Target, a bacterial CENP-V/GFA domain-containing protein: MVDVVLKCRCGAVQGMARDVSARSVTRAVCYCDDCQAFACYLGRETTILDEYGGTEVFQMTPAQIDIRRGTQQLRCVRLTAGGMYRWYTACCHTPVANTVSARLPFVAVIHAFMDATGVPDNHLGPVRFRVQGRHARGTPPYRTVYKGFPARMLLRVLPRLLLAILRRQHRPTPFFDATGRPVVTPHVLAA

Starting design, a minibinder of 63 residues: DDKIEKAMKDFLKDLKRILKNNPPDDDDDDEIVRELMEAFAKFFKKVYGDDDDVKQFFDFFFR

Predicted structure:
Amino acid sequence: MVDVVLKCRCGAVQGMARDVSARSVTRAVCYCDDCQAFACYLGRETTILDEYGGTEVFQMTPAQIDIRRGTQQLRCVRLTAGGMYRWYTACCHTPVANTVSARLPFVAVIHAFMDATGVPDNHLGPVRFRVQGRHARGTPPYRTVYKGFPARMLLRVLPRLLLAILRRQHRPTPFFDATGRPVVTPHVLAA
Amino acid sequence: DDKIEKAMKDFLKDLKRILKNNPPDDDDDDEIVRELMEAFAKFFKKVYGDDDDVKQFFDFFFR
Repeated sequence: MVDVVLKCRCGAVQGMARDVSARSVTRAVCYCDDCQAFACYLGRETTILDEYGGTEVFQMTPAQIDIRRGTQQLRCVRLTAGGMYRWYTACCHTPVANTVSARLPFVAVIHAFMDATGVPDNHLGPVRFRVQGRHARGTPPYRTVYKGFPARMLLRVLPRLLLAILRRQHRPTPFFDATGRPVVTPHVLAA
Repeated sequence: DDKIEKAMKDFLKDLKRILKNNPPDDDDDDEIVRELMEAFAKFFKKVYGDDDDVKQFFDFFFR
């Protein structure tokens, strides 16, 4: 396991993802239209999306994430009123993470916020799943790109979520306050 | 808390039953996904009294 530096593009927001390993983290690429819309909203499509419209994420728990500098730059958007909380930095529009709710110990950290420089690839593990391929732009050249979300991904993710719930790993968190409200009022784009 | 641990044991029992009856297949995962989602929702409801977070979670990924 290694600790990975979290850093926005301009360096004003900095933190750490703790205990990162191929075992503790699910590394995935999502081609969904919501992830693409978030990249477009930020004006950072060329740095967030791969050439096939995919966003690489590292799914882990909020308890692994500590933002140590520049927290005042955190912003939150929801594409719809019931959508995911999508976190980014105001200073340079770096995407940070996607979260669901304060009680669910699930965070998908976006690769642009991960400073993996000097971290060997075997510590981060392989891309385990490429999902939502029906929204991909062109034809990704990978052996397996699932059209939706496969049961195999749930079989990895759900047991880990249950363990994280048992361990109360929804806290500490940089995203929700002690009352369970997001630390920044989300900007809702569409009704 | 003992209710959390009991809920975990019940989920693992459900998981074993689901996988025995429905081995994963890349071509047709819809039934397995539905059953896993229901088992997790049941777990979450035992722990928190509702399963709104689980329903929201799957609406993001499996709509």

The site centred on a hydrophobic helical stretch of the target, from Ala151 to Leu166, bordered by loops carrying Gly83, Met84, Val100, Arg103, Leu104 and Phe149. The binder's first two helices lay against that stretch, while its third reached the loops. Around the edges, binder aspartates paired with target Arg103 and Arg152, and binder Arg63 with target Asp33 and Asp34.

Each step altered the best design so far, called the parent, and was compared with it. All structures and binding effects here were computed and would need experiments to confirm them.

The first step, L19W/Y48D, was predicted to be unfavorable for binding. Binder Trp19 rested on target Leu155 as the leucine had, and Asp48 stayed against target Arg103 while adding a salt bridge. The contacts did not explain the loss, and the parent was kept.

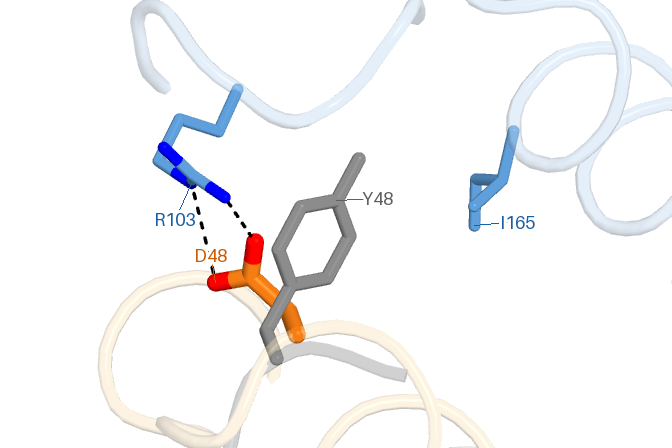
Y48D beside target Arg103 and Ile165, with the old side chain gray, the new one orange and target residues blue. Throughout, dashed lines are the polar contacts of just the one model drawn; a bond that most other predictions lack is treated as absent in the text.

The short prediction for D50Y was likely no change. Binder Asp50 had formed a salt bridge with target Arg103, which the tyrosine only grazed. Binder Asp53 also paired with that arginine, perhaps making the second charge dispensable. The substitution was not adopted.

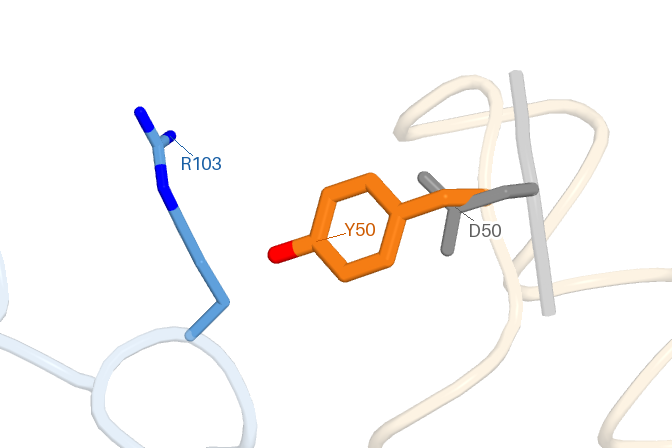
D50Y with target Arg103.

When L15A was introduced, modelled binding was left essentially unchanged. Binder Leu15 had only brushed target Leu155, and alanine made no lasting contact, so there was probably little to lose. The parent stayed.

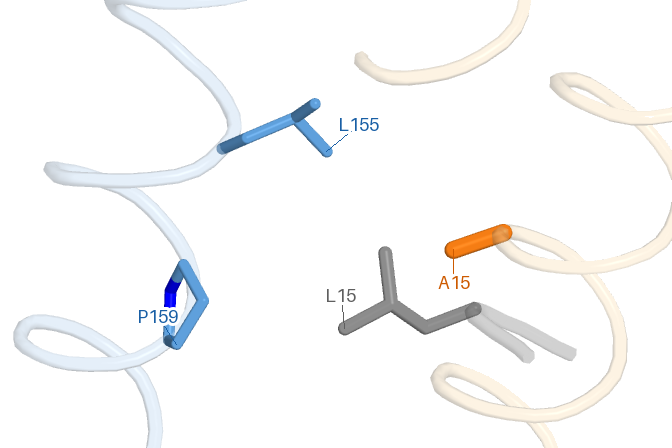
L15A near target Leu155 and Pro159.

The calculation flagged F57L/F60I as an affinity gain. Binder Leu57 kept target Val100 and Leu104 but gave up Phe106 and Leu161, while Ile60 kept target Gly83 and Met84 but left Val100. Binder Gln56 gained a hydrogen bond to the backbone of target Val100. Smaller aliphatic side chains may have let the third helix settle against the loops, though neither substitution was tested alone. This design became the parent.

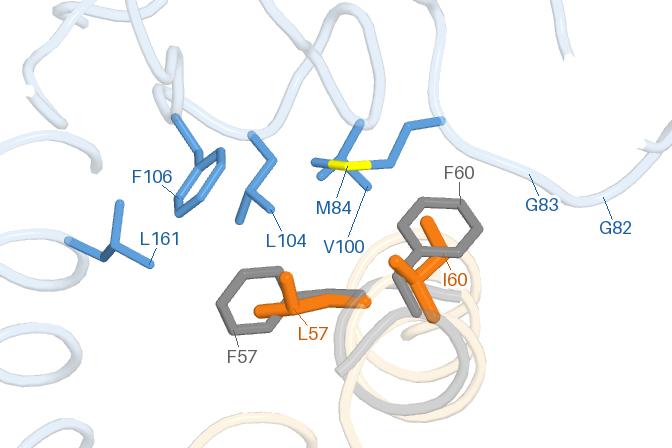
F57L/F60I among target Gly83, Met84, Val100, Leu104, Phe106 and Leu161.

The computed effect of F44I was unfavorable. Binder Phe44 had packed against target Arg103, Leu104 and Ile165, all of which the shorter isoleucine scarcely reached. Neighbouring binder Phe40 also lost target Leu104 and Ile165. This position seemed to need the reach of a ring as well as hydrophobicity, and Phe44 was retained.

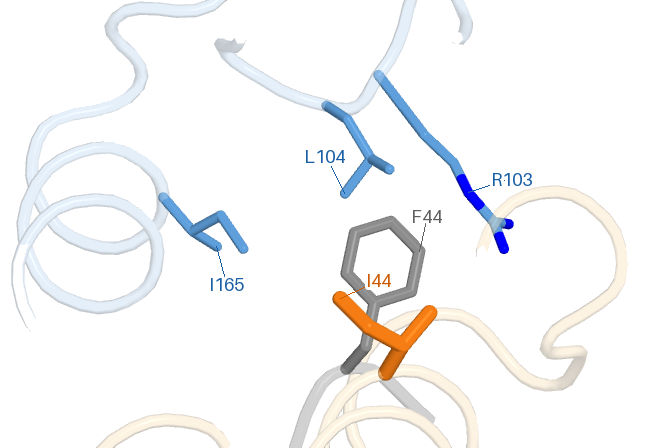
F44I facing target Arg103, Leu104 and Ile165.

For V33K, the forecast was much worse binding. Binder Val33 had sat against target Ala151 and Leu154. Lysine hydrogen-bonded to the backbone of target Phe149, but the binder shifted, and its Leu36 and Met37 both lost target Leu154. A long, charged side chain probably fitted poorly where a compact, nonpolar one had been. The substitution was discarded.

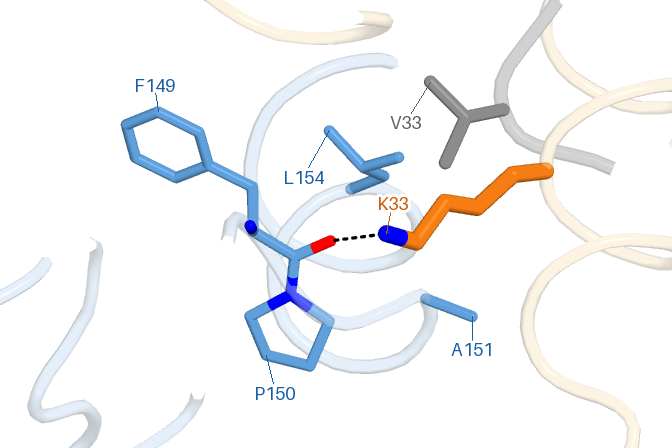
V33K with target Phe149, Pro150, Ala151 and Leu154.

Introducing Q56W weakened predicted binding. Tryptophan lay against target Gly82, giving up the glutamine's packing and backbone hydrogen bond with target Val100. Binder Leu57 also lost target Leu104, and Ile60 lost target Gly83. The bulky ring may have disturbed the seating of the third helix, and the parent stood.

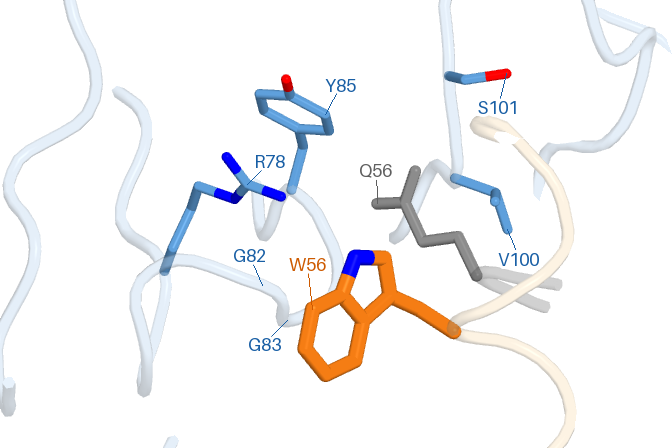
Q56W near target Gly82, Gly83, Val100 and Ser101.

V33K/F61M was flagged for a large loss of predicted affinity. Binder Lys33 again bonded to the backbone of target Phe149, and Met37 again lost target Leu154. Binder Met61 touched target Leu154 in place of the phenylalanine's contacts with Met84, Phe106 and Phe149. Since V33K alone had done similar damage, the result said little about methionine. Neither substitution was kept.

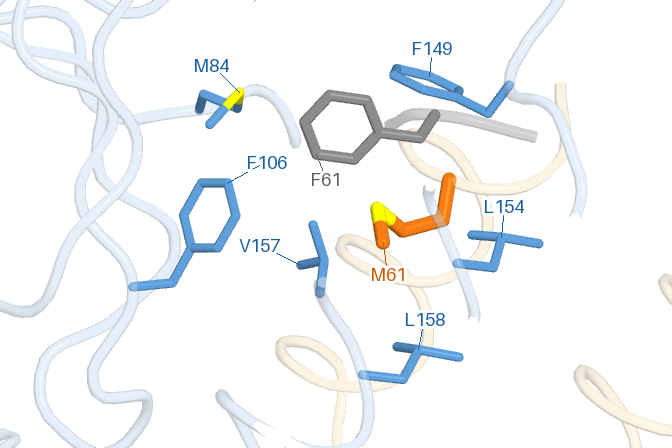
F61M among target Met84, Phe106, Phe149 and Leu154.

Y48H/L57T had an unfavorable effect on modelled binding. Binder His48 packed on target Arg103 as the tyrosine had, while Thr57 held target Val100 but lost Leu104. A short, polar threonine plausibly covered this nonpolar patch less well, although the histidine could also have contributed. The parent remained.

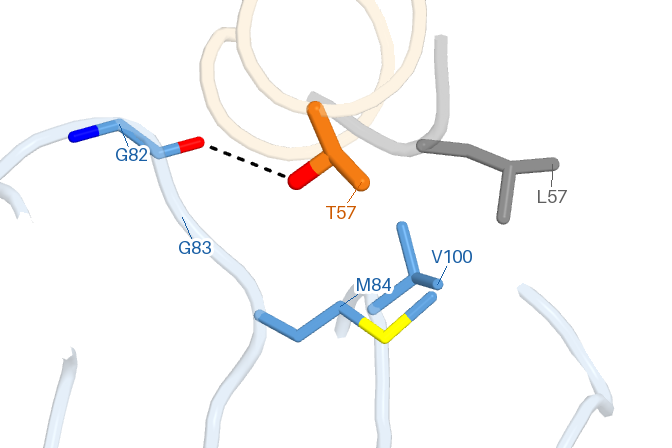
L57T near target Gly83, Met84 and Val100, with the old binder laid onto the new pose.

In brief, I60T/F61H was expected to bind worse. Binder Thr60 only skimmed target Gly83 and Met84, where isoleucine had packed. His61 kept target Met84 and a backbone hydrogen bond to target Gln132, but lost Phe106 and Phe149. Making both positions more polar apparently cost useful hydrophobic contact, and the pair was dropped.

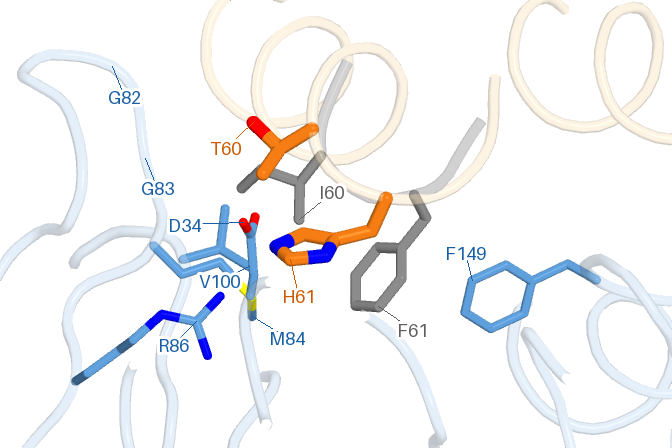
I60T/F61H with target Gly83, Met84 and Phe149.

With I4A/F61M in the parent, predicted binding improved. Binder Ala4 still touched target Leu166, as isoleucine had. Met61 kept target Phe149 and exchanged Met84 and Phe106 for Leu154. Flexible methionine may have suited the space between the target's loop and helix, but several neighbouring contacts disappeared, and the gain could not be assigned to either substitution. This became the new parent.

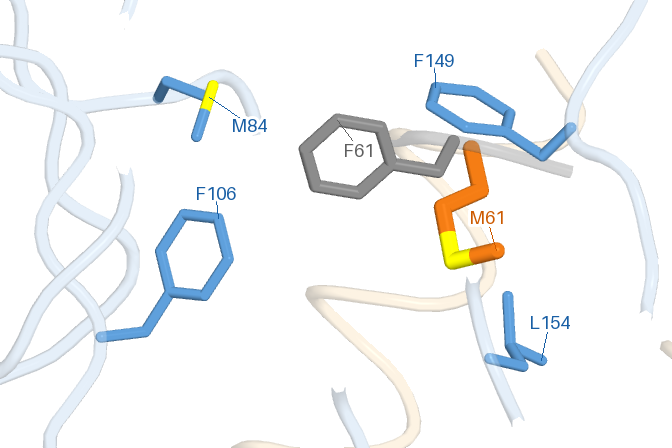
F61M beside target Met84, Phe106, Phe149 and Leu154.

The model flagged F43Q for a gain in affinity. Binder Phe43 had covered target Leu162, Ile165 and Leu166, whereas glutamine touched only Leu162. On the first helix, however, binder Ala7 gained target Leu166 and Phe11 gained target Leu158 and Pro159, while Met8 lost Leu166. Removing the ring may have let that helix fit the target better. The design was carried forward as the parent.

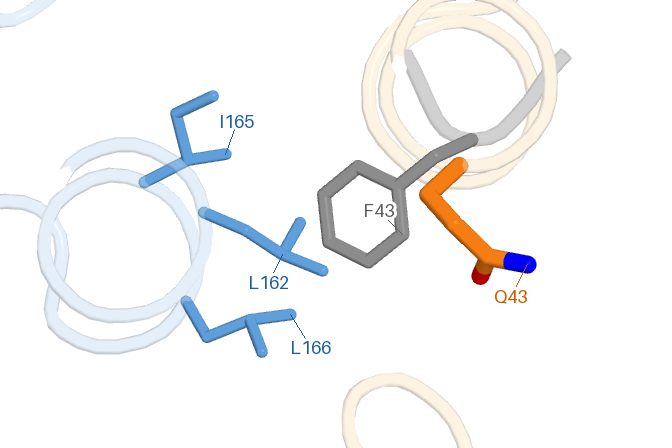
F43Q against target Leu162, Ile165 and Leu166.

D25L/F44Y came out neutral for computed binding. Binder Leu25 reached target Ala151 and Arg152, where the aspartate had made no stable contact, but nearby Asp26 lost its salt bridge to target Arg152. Tyr44 preserved the phenylalanine's packing and added a hydrogen bond to target Arg103, consistent with a preference for a ring there. Gains and losses may have cancelled, and the parent was unchanged.

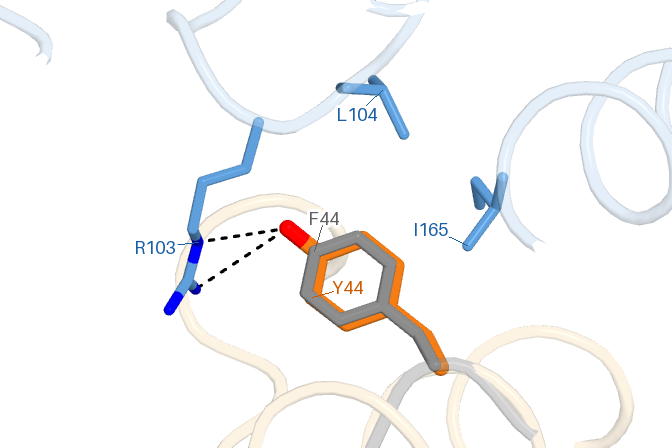
F44Y with target Arg103, Leu104 and Ile165.

The prediction for F40W/V47N was far worse binding. Binder Phe40 had nestled among target Leu104, Leu158, Leu161, Leu162 and Ile165. Tryptophan lost Leu162, though it hydrogen-bonded to the backbone of Leu158. Binder Asn47 gave up the valine's packing on target Ile165. Crowding at the centre, polarity beside it, or both could have been responsible, and the pair was rejected.

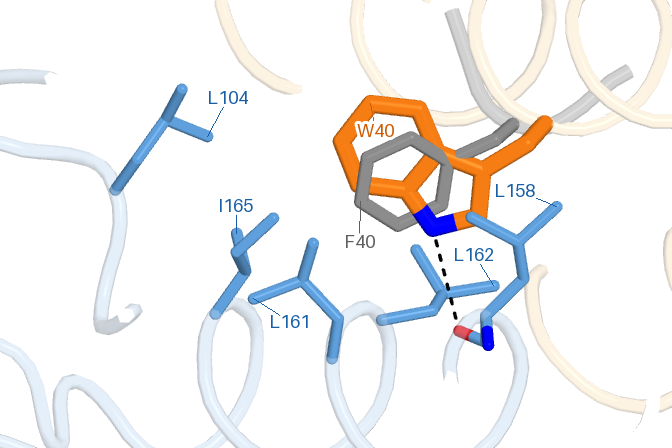
F40W among target Leu104, Leu158, Leu161, Leu162 and Ile165.

When D53V/R63M was introduced, modelled binding weakened sharply. Binder Asp53 had hydrogen-bonded to target Ser101 and formed a salt bridge with Arg103, while valine made no persistent contact. Binder Met63 traded the arginine's salt bridge with target Asp34 for packing on target Cys30, Val131 and Met153. The new nonpolar contacts apparently could not replace the polar anchors at both ends of the third helix. The parent was retained.

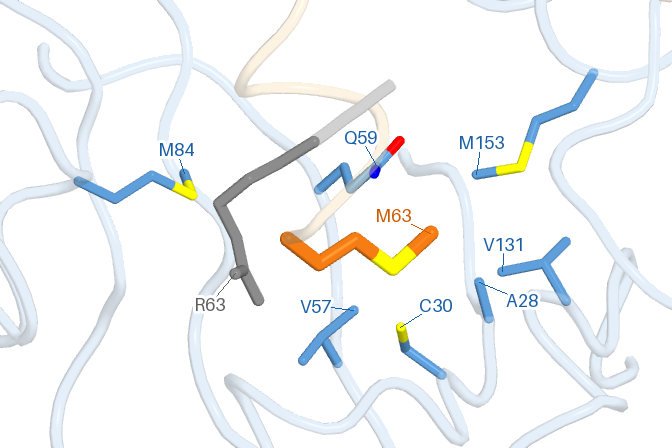
R63M near target Cys30, Val131 and Met153, with the old binder laid onto the new pose.

D26Y/Y48D was flagged as a predicted affinity loss. Binder Tyr26 lost the aspartate's salt bridge with target Arg152 and found no other partner. Asp48 paired with target Arg103, but both position 48 and binder Phe44 ceased to pack on that arginine. As in the first step, an extra salt bridge accompanied a worse design, though Y48D was not isolated in either case. The pair was set aside.

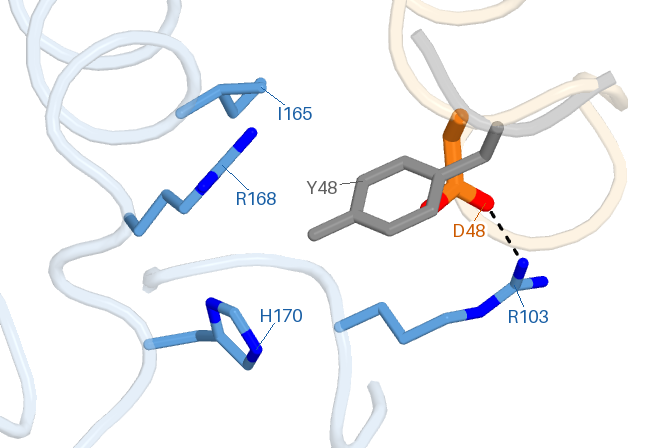
Y48D with target Arg103, Ile165, Arg168 and His170.

The estimated effect of D28E on binding was neutral. Binder Asp28 had made no lasting contact, whereas the longer glutamate packed on target Tyr146 and Lys147 and hydrogen-bonded to the backbone of Lys147 and Gly148. Meanwhile, binder Asp26 lost its salt bridge with target Arg152, and Asp29 its hydrogen bond to target Ala151. The loop seemed to swap one set of contacts for another, and the parent stayed.

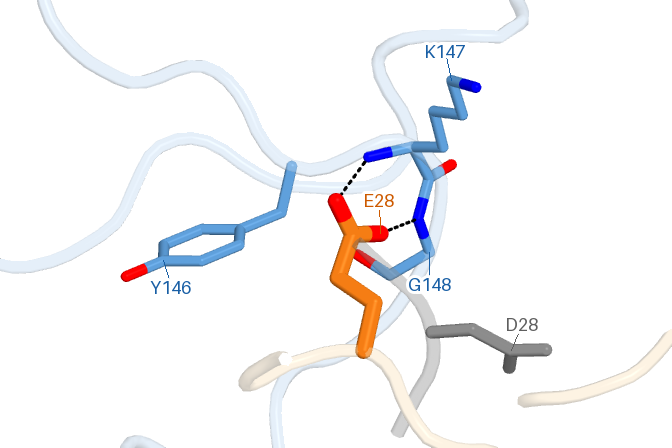
D28E beside target Tyr146, Lys147 and Gly148.

The best design overall carried I4A/F43Q/F57L/F60I/F61M. It was predicted to bind far better than the starting design, and its interface was modelled with confidence.

Final design: DDKAEKAMKDFLKDLKRILKNNPPDDDDDDEIVRELMEAFAKQFKKVYGDDDDVKQLFDIMFR

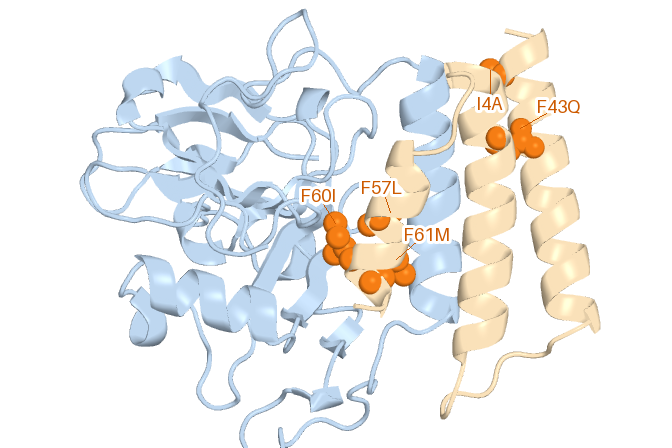
The whole final complex, with the target pale blue, the binder pale orange and the side chains that differ from the start as orange spheres.

The predictions favored a closely fitted hydrophobic core on the binder's second helix: compact Val33 against target Ala151 and Leu154, Phe40 among the target's leucines, and an aromatic ring at 44 against target Arg103, Leu104 and Ile165, with Val47 alongside. Around that core, they favored less bulk. Glutamine was preferred to phenylalanine at binder position 43, and the paired substitutions supported alanine at 4 and aliphatic Leu57, Ile60 and Met61 against the target's loops.

The favored designs also kept their polar anchors: binder Asp53 with target Ser101 and Arg103, Gln56 with the backbone of target Val100, and Arg63 with target Asp34. Binder Leu15, Asp28 and Asp50 tolerated the replacements tried. The predictions argued against lysine at 33, isoleucine at 44 and tryptophan at 56. Less directly, since these came in pairs, they also disfavored enlarging Phe40, replacing Tyr48, and placing polar residues at 47, 57, 60 or 61. Throughout, a new hydrogen bond or salt bridge was a poor guide to predicted binding unless the surrounding fit was considered too.